# A helical minibinder against a Mycetocola glyoxalase

The starting design is a 94-residue helical minibinder that sits on a short helix and the adjoining loops of its target, a glyoxalase from Mycetocola.

Target sequence: MPHREDPVPDTPFGLGLQHVLLAMPRGGEDDARAFFGGLLGLTEIRKPTVLIARRGVWFRGDALEIHLGVEDPFRPARRARPGIMTRDLDLLSIRLREYGLPVEMDEFFPPYRRLISEDPFGNLLEFVTPRV

Starting design: GEYSLEELIDIYDEQMKDYYGEEPIDVDEDDRDSLRDVYIALYAHYKQLVDGMDEDEAAAEAEERIENLSKDEIIEKIREALEKLIEEIRRRRQ

The binder's second helix lies along the target's Thr49, Val50, Ile52 and Ala53. On one side, Asp13 in the binder's first helix and Glu23, Ile25 and Asp26 in the following loop meet target Arg54 and Arg55. On the other, the binder's third helix offers Glu55 to target Thr49 and Asp56 to target Arg46. The structures and binding effects described here, however plausible, are computed and have not been measured.

Each mutant is built on the current lead, initially the starting design, and compared with it. Changes always refer to the binder.

## The helices around the target's arginines

Asp13→Arg with Glu55→Asp makes predicted binding much weaker, and the model cannot place the binder reliably. The first change replaces a salt bridge to target Arg54 with like charges. The second shortens a third-helix side chain that hydrogen-bonds to the backbone of target Thr49, perhaps leaving it out of reach.

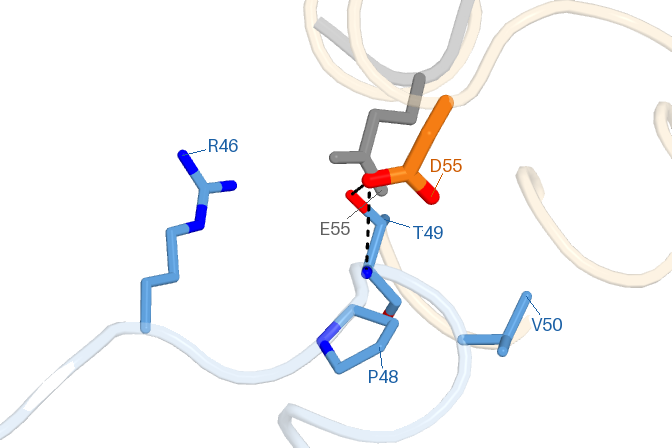
Glu55→Asp near target Arg46, Pro48, Thr49 and Val50, with the old side chain gray, the new one orange and target residues blue. Each close-up shows one of several predicted models, with close polar atoms joined by dashes; the text goes by what most predictions agree on, which may be fewer bonds.

The mutant carrying Asp13→Lys, Met16→Gln and Asp37→Lys is predicted to bind about as tightly as the lead, which stays in place. Lys13 gives up the salt bridge, and both it and Gln16 only graze target Arg54. Lys37 rests on target Ile52 as the aspartate did, while the binder's loop trades some contacts for others. The bridge from position 13 therefore looks dispensable, at least in this combination.

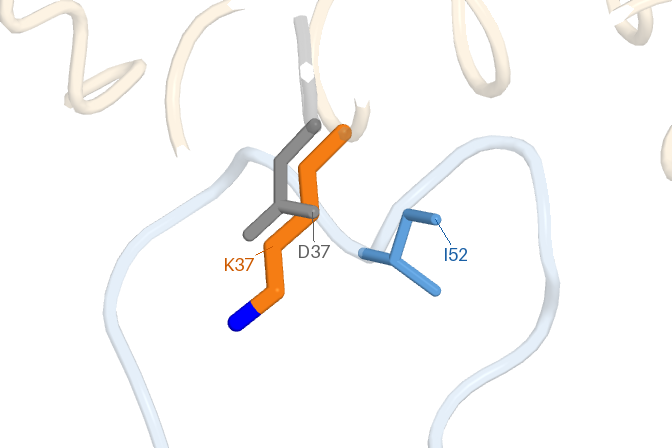
Asp37→Lys beside target Ile52.

## The loop after the first helix

With Glu23→Leu, Ile40→Leu, Asp56→Leu and Ala59→Asp, predicted binding is weaker. Leu23 keeps its backbone hydrogen bond to target Arg54, but its nonpolar side chain cannot replace the glutamate's bonds to the backbone of target Arg55, Gly56 and Val70. Leu40 loosens against target Ile52. In the third helix, Asp59 takes over the salt bridge to target Arg46 that Leu56 loses, so the loop may be the likelier source of the loss.

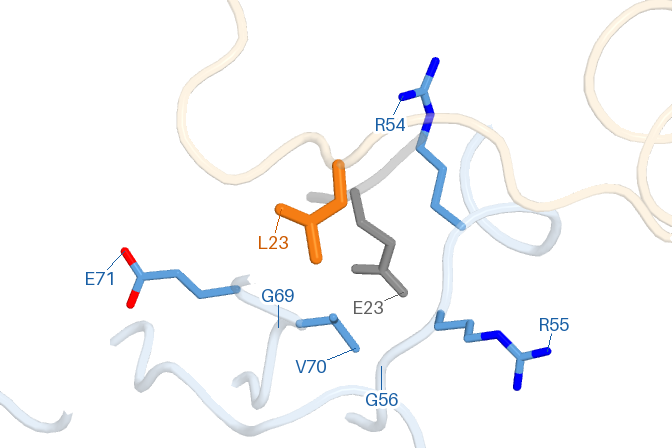
Glu23→Leu among target Arg54, Arg55, Gly56 and Val70.

Combining Asp13→Leu, Asp26→Asn and Asp37→Gly also weakens predicted binding, leaving no dependable model of the complex. The acids that paired with target Arg54 and Arg55 are both neutralized. Glycine also removes the side chain that lay on target Ile52 and may destabilize the second helix.

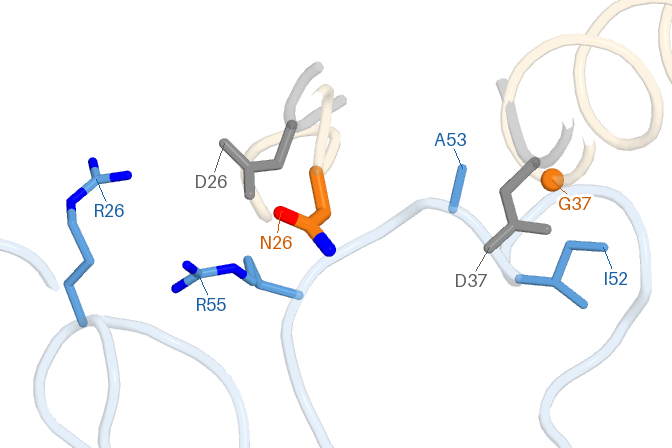
Asp26→Asn and Asp37→Gly with target Arg26, Ile52, Ala53 and Arg55.

A mutant with Glu23→Lys, Ile25→Thr, Asp26→Glu and Ala59→Arg is predicted to bind far more weakly, and its placement is uncertain. Lysine cannot accept hydrogen bonds as Glu23 did, and threonine offers less surface to target Arg54. Together, Lys23 and Arg59 bring positive charge toward an arginine-rich site, which plausibly repels them.

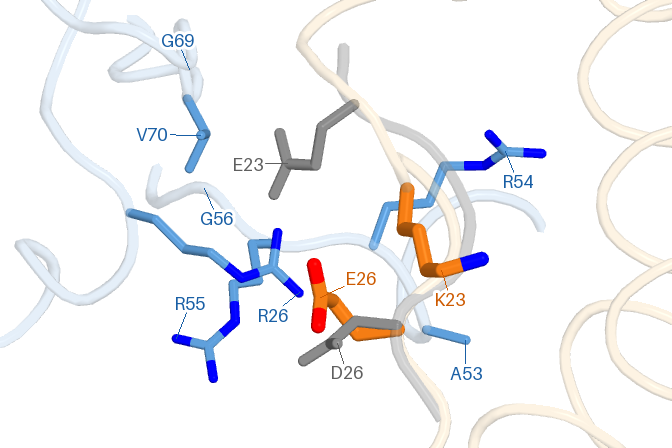
Glu23→Lys and Asp26→Glu, overlaid on the earlier pose, near target Arg26, Arg54, Arg55 and Val70.

Glu23→Asn with Asp26→Glu gives stronger predicted binding, and this mutant becomes the current lead. Asn23 keeps the hydrogen bonds to target Arg54 and the Arg55 backbone, though it gives up those to target Gly56 and Val70. The longer Glu26 retains its backbone bond to target Ala53 and now forms salt bridges with target Arg26 as well as Arg55. That reach is an appealing explanation, but the two changes come together.

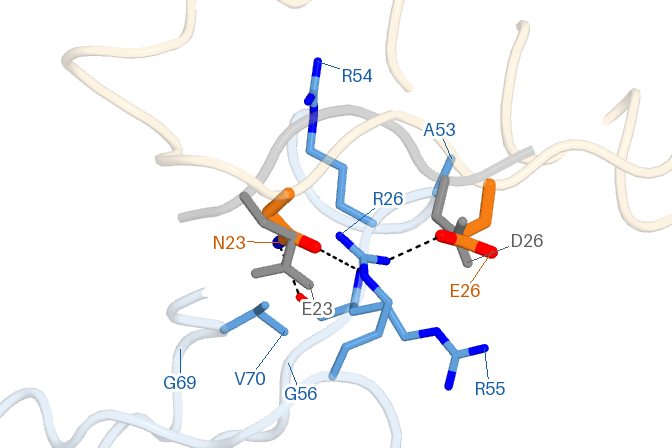
Glu23→Asn and Asp26→Glu with target Arg26, Ala53, Arg54 and Arg55.

Predicted binding falls sharply with Asn23→Asp, Ile25→Gly, Glu26→Phe and Ala44→Arg, and no convincing complex emerges. Phenylalanine cannot supply the salt bridges of Glu26, and glycine probably makes the loop more flexible. Arg44 also puts a long, charged side chain where a methyl group met target Thr49.

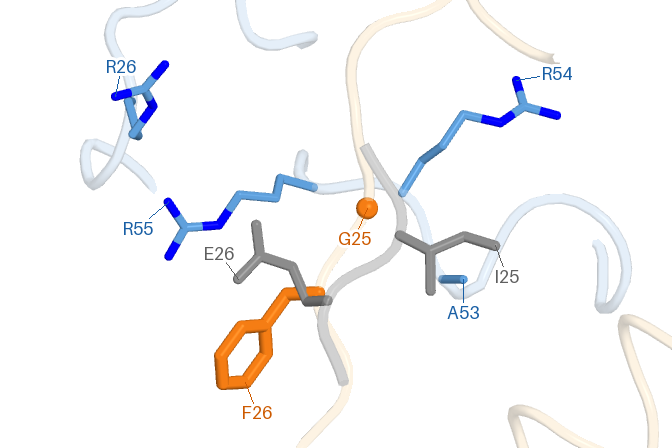
Glu26→Phe and Ile25→Gly near target Arg26, Ala53, Arg54 and Arg55.

The pair Glu26→Ile and Glu55→Phe is predicted to bind much more weakly, again without a reliable placement. Hydrophobic side chains replace polar anchors at both ends of the interface. Neither can reproduce what the glutamates did: pairing with target Arg26 and Arg55 at one end, and hydrogen-bonding to target Thr49 at the other.

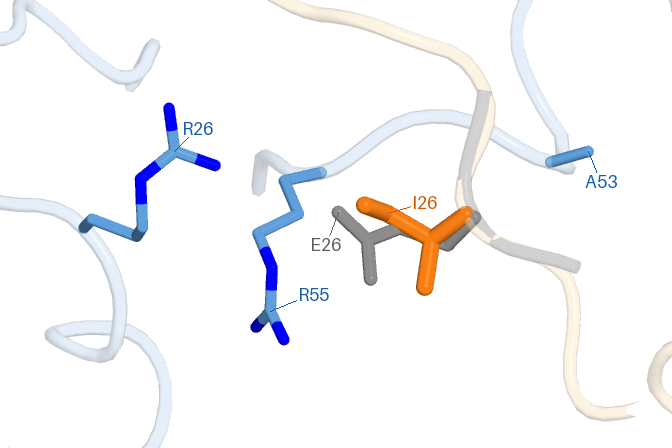
Glu26→Ile beside target Arg26, Ala53 and Arg55.

## The second helix and its polar flanks

Glu26→Thr, Asp37→Arg, Ala41→Trp and His45→Val together make predicted binding far weaker, with the binder's position unresolved. Ala41 and His45 both lay against target Val50, and tryptophan may simply be too large for the alanine's place. Threonine also removes the loop's charge pairing, while Arg37 adds positive charge beside target Ile52.

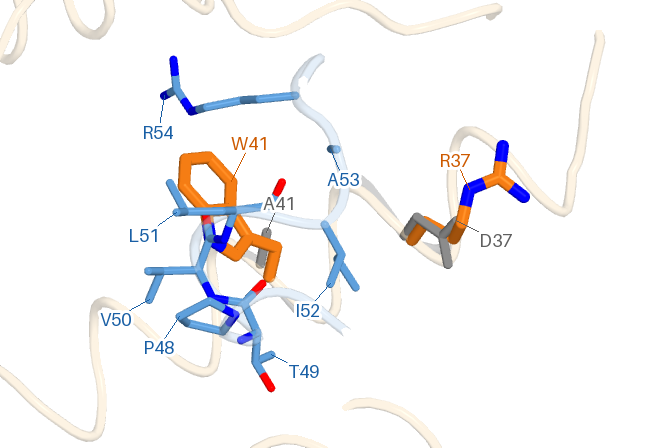
Ala41→Trp and Asp37→Arg, superposed on the earlier pose, along target Thr49, Val50, Ile52 and Ala53.

For Asp13→Glu, Glu22→Leu, Glu26→Ser and Ala41→Gly, predicted binding is much weaker and the modelled complex is unreliable. Position 13 stays acidic, and Glu22 had little contact to lose. The likelier costs are serine's inability to bridge the target arginines and the loss of the Ala41 methyl group from target Val50.

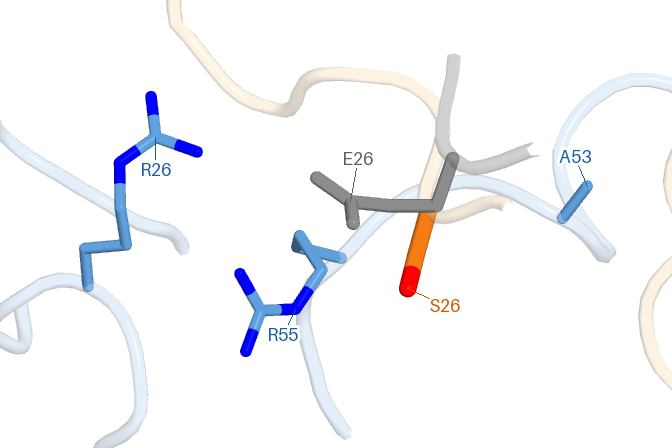
Glu26→Ser near target Arg26, Ala53 and Arg55.

The mutant with Asp13→Leu, Ala44→Arg and Gln48→Arg is predicted to bind far more weakly and finds no settled position. Besides losing the bridge to target Arg54, it places arginines on neighbouring turns of the second helix, facing target Thr49 and Val50. Their bulk and charge probably suit this small, uncharged surface poorly.

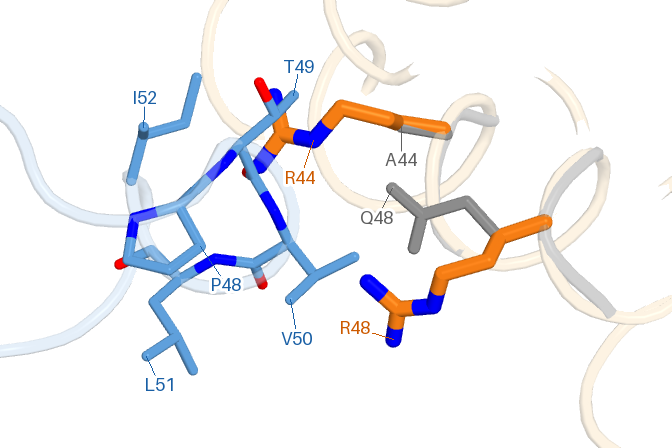
Ala44→Arg and Gln48→Arg, laid over the earlier pose, beside target Pro48, Thr49 and Val50.

Tyr12→Trp with Glu26→Asp greatly weakens predicted binding. Yet Trp12, in the first helix, only skims target Arg54, as the tyrosine did, and Asp26 keeps the salt bridges to target Arg26 and Arg55. The contacts do not explain this loss.

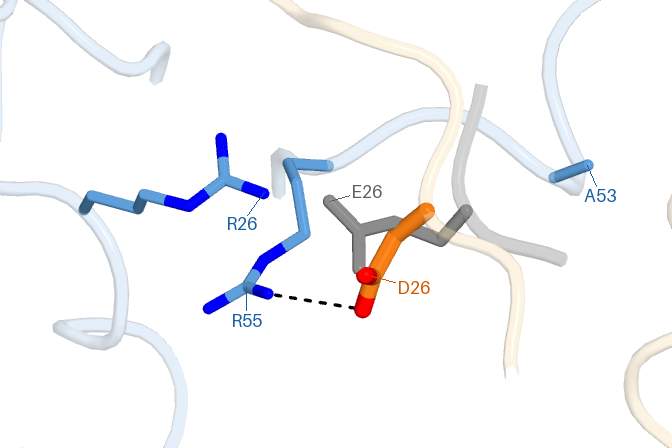
Glu26→Asp with target Arg26, Ala53 and Arg55.

With Asp13→Ala, Asp37→Asn, Ile40→Phe and Glu55→Ser, the binder is predicted to bind much more weakly. Ala13 loses target Arg54, Phe40 no longer rests on target Ile52, and Ser55 loses the glutamate's hydrogen bonds to target Thr49. Asn37 stays on target Ile52 and Ile25 gains contact with target Ala53, but these apparently cannot compensate.

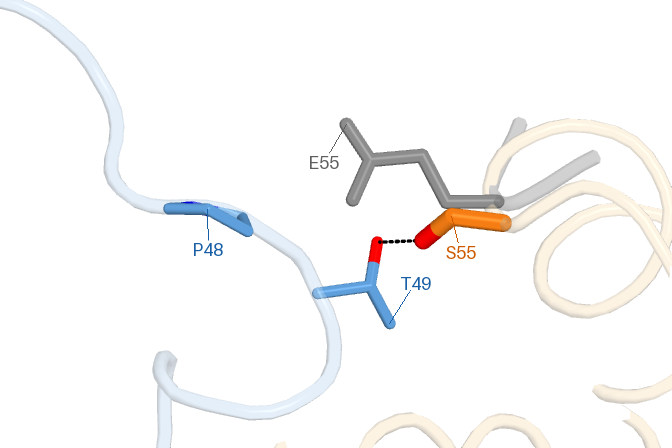
Glu55→Ser beside target Pro48 and Thr49.

## The loop's edge and the target's short helix

Predicted binding is weaker for Glu22→Gln with Glu26→Asp. Gln22 merely brushes target Val70, and Asp26 here pairs with target Arg55 but not Arg26. Both mutants that restore this aspartate lose ground, which suggests that glutamate's length helps, although each carries another change.

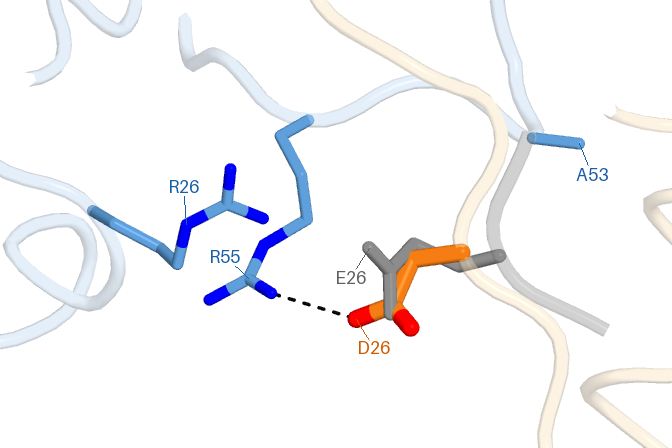
Glu26→Asp near target Arg26, Ala53 and Arg55.

Glu22→Thr, Asp37→Asn, Ile40→Leu and Ala44→Val yield a mutant predicted to bind more tightly, and it takes over as the current lead. Where Glu22 made only glancing contacts, Thr22 sits against target Asp72 and hydrogen-bonds to its backbone. Val44 extends the alanine's contact with target Thr49 to Val50. Asn37 remains on target Ile52, while Leu40 touches it only lightly. The new hydrogen bond and fuller packing could both contribute.

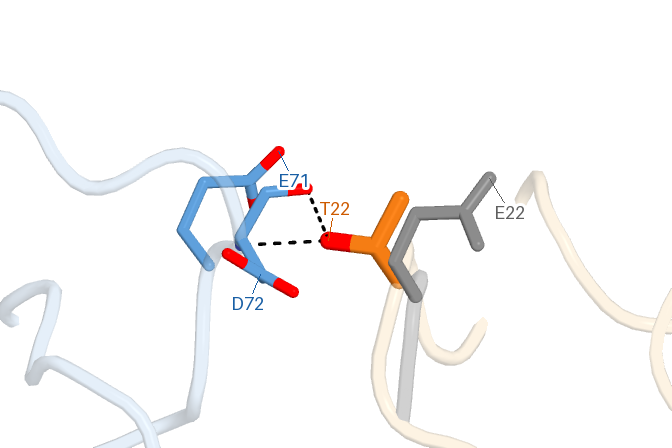
Glu22→Thr beside target Glu71 and Asp72.

The set Asn23→Trp, Pro24→Asp, Asn37→Phe and Glu55→Ser leaves predicted binding much weaker, with no trustworthy placement. Tryptophan is a bulky substitute for an asparagine bonded to the backbone of target Arg55, and Phe37 may crowd target Ile52. Serine again shortens the side chain that held target Thr49.

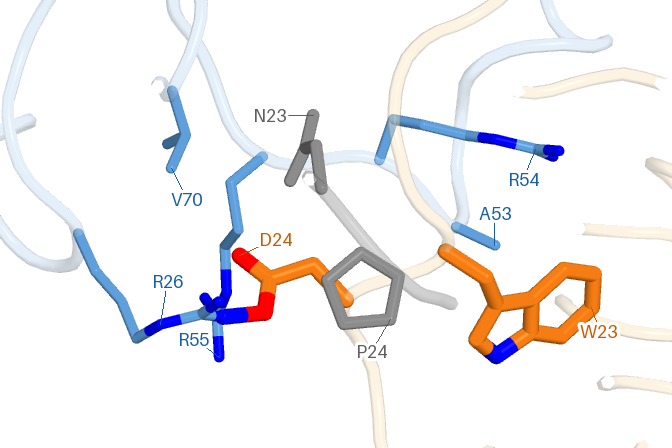
Pro24→Asp and Asn23→Trp near target Arg26, Arg54, Arg55 and Val70.

## The third helix and the periphery

Pro24→Lys, Leu42→Ala and Ala59→Val strengthen predicted binding, so all three are carried into the current lead. Lys24, like the proline, hardly engages the target, and position 42 in the second helix has no lasting contact before or after. Val59 newly rests on target Thr49. Nearby, the binder's Glu55 gains a salt bridge to target Arg46 and its His45 settles against target Val50, suggesting a closer fit at this end.

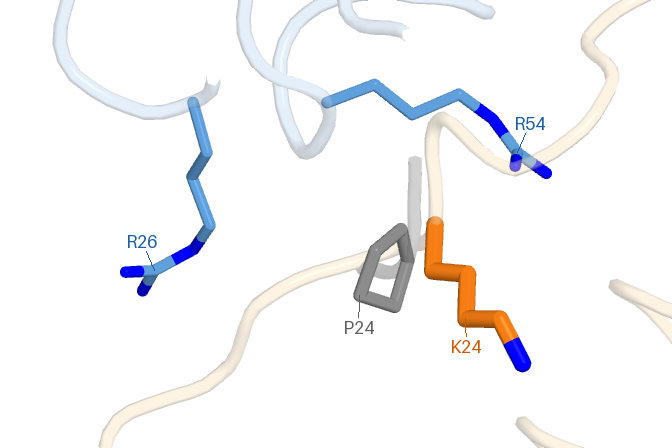
Pro24→Lys with target Arg26 and Arg54.

Gln48→Met, Glu67→Ala and Arg92→Ala leave predicted binding essentially unchanged and are not kept. Met48 loses a faint contact with target Val50, while positions 67 and 92, in a later loop and the fourth helix, make no persistent contact. The binder's Asn37 picks up target Ala53 as its Val44 lets go of target Val50, perhaps an even exchange.

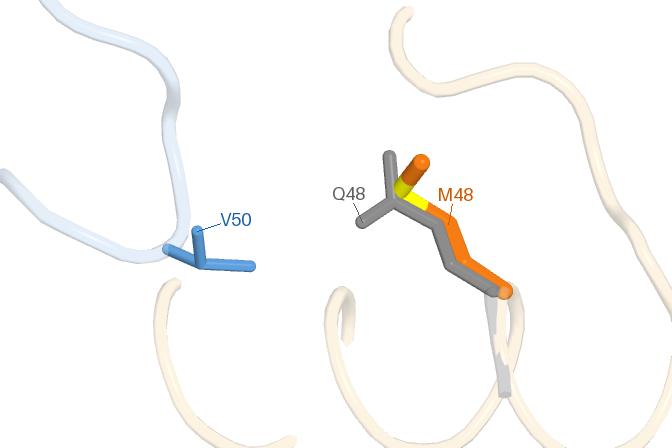
Gln48→Met beside target Val50.

A mutant with Asn37→Tyr, Val38→Ile, Gln48→Glu and Glu55→Leu is predicted to bind far more weakly and cannot be positioned with confidence. Leucine can make neither the salt bridge to target Arg46 nor the hydrogen bonds to target Thr49. The larger side chains at 37 and 38 may also crowd target Ile52 and Ala53.

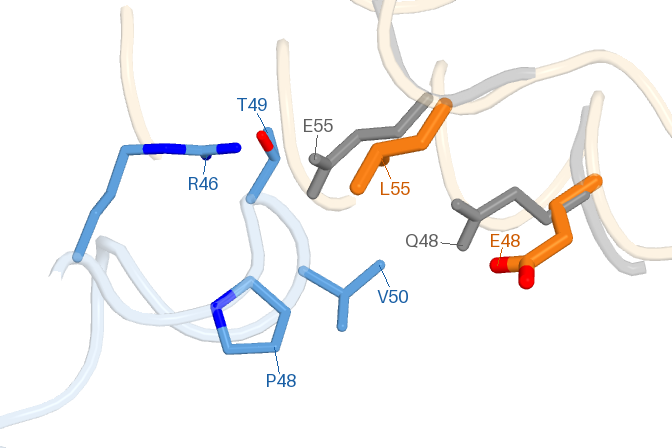
Glu55→Leu and Gln48→Glu, overlaid on the earlier pose, near target Arg46, Thr49 and Val50.

## What the target asks of a binder

The best design overall carries Glu22→Thr, Glu23→Asn, Pro24→Lys, Asp26→Glu, Asp37→Asn, Ile40→Leu, Leu42→Ala, Ala44→Val and Ala59→Val. Its predicted binding is much stronger than the starting design's, and its interface is modelled with confidence.

Final design: GEYSLEELIDIYDEQMKDYYGTNKIEVDEDDRDSLRNVYLAAYVHYKQLVDGMDEDEAVAEAEERIENLSKDEIIEKIREALEKLIEEIRRRRQ

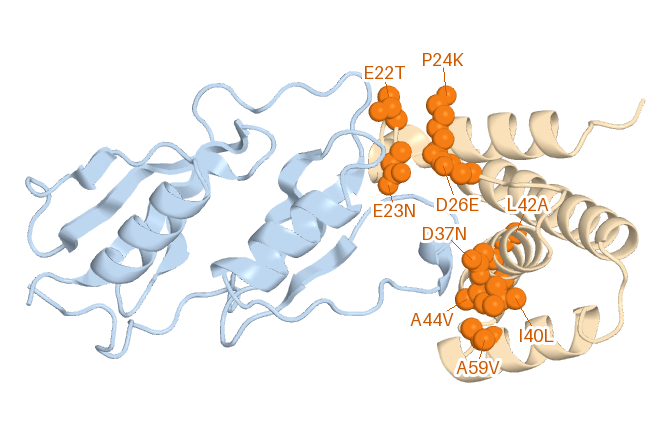
The final complex, with the target pale blue, the binder pale orange and side chains that differ from the start as orange spheres.

The predictions favor a glutamate at each end of the binder's interface: Glu26 for target Arg26 and Arg55, and Glu55 for target Arg46 and Thr49. Every mutant replacing either glutamate fares worse, though none changes it alone. In the loop, they favor compact polar side chains, Thr22 and Asn23, that hydrogen-bond to the target's backbone. Asp13 pairs with target Arg54, against which the binder's Tyr20 and Ile25 also lie, but its charge appears less essential.

Along the target's Thr49, Val50 and Ile52, the predictions favor modest, mostly nonpolar side chains: the binder's Leu40, Ala41, Val44 and Val59, flanked by Asn37 and His45. They argue against aromatic bulk at 37, 40 and 41, arginine at 44 or 59, glycine in place of a packing residue, and hydrophobic replacements for the polar anchors at 23, 26 and 55.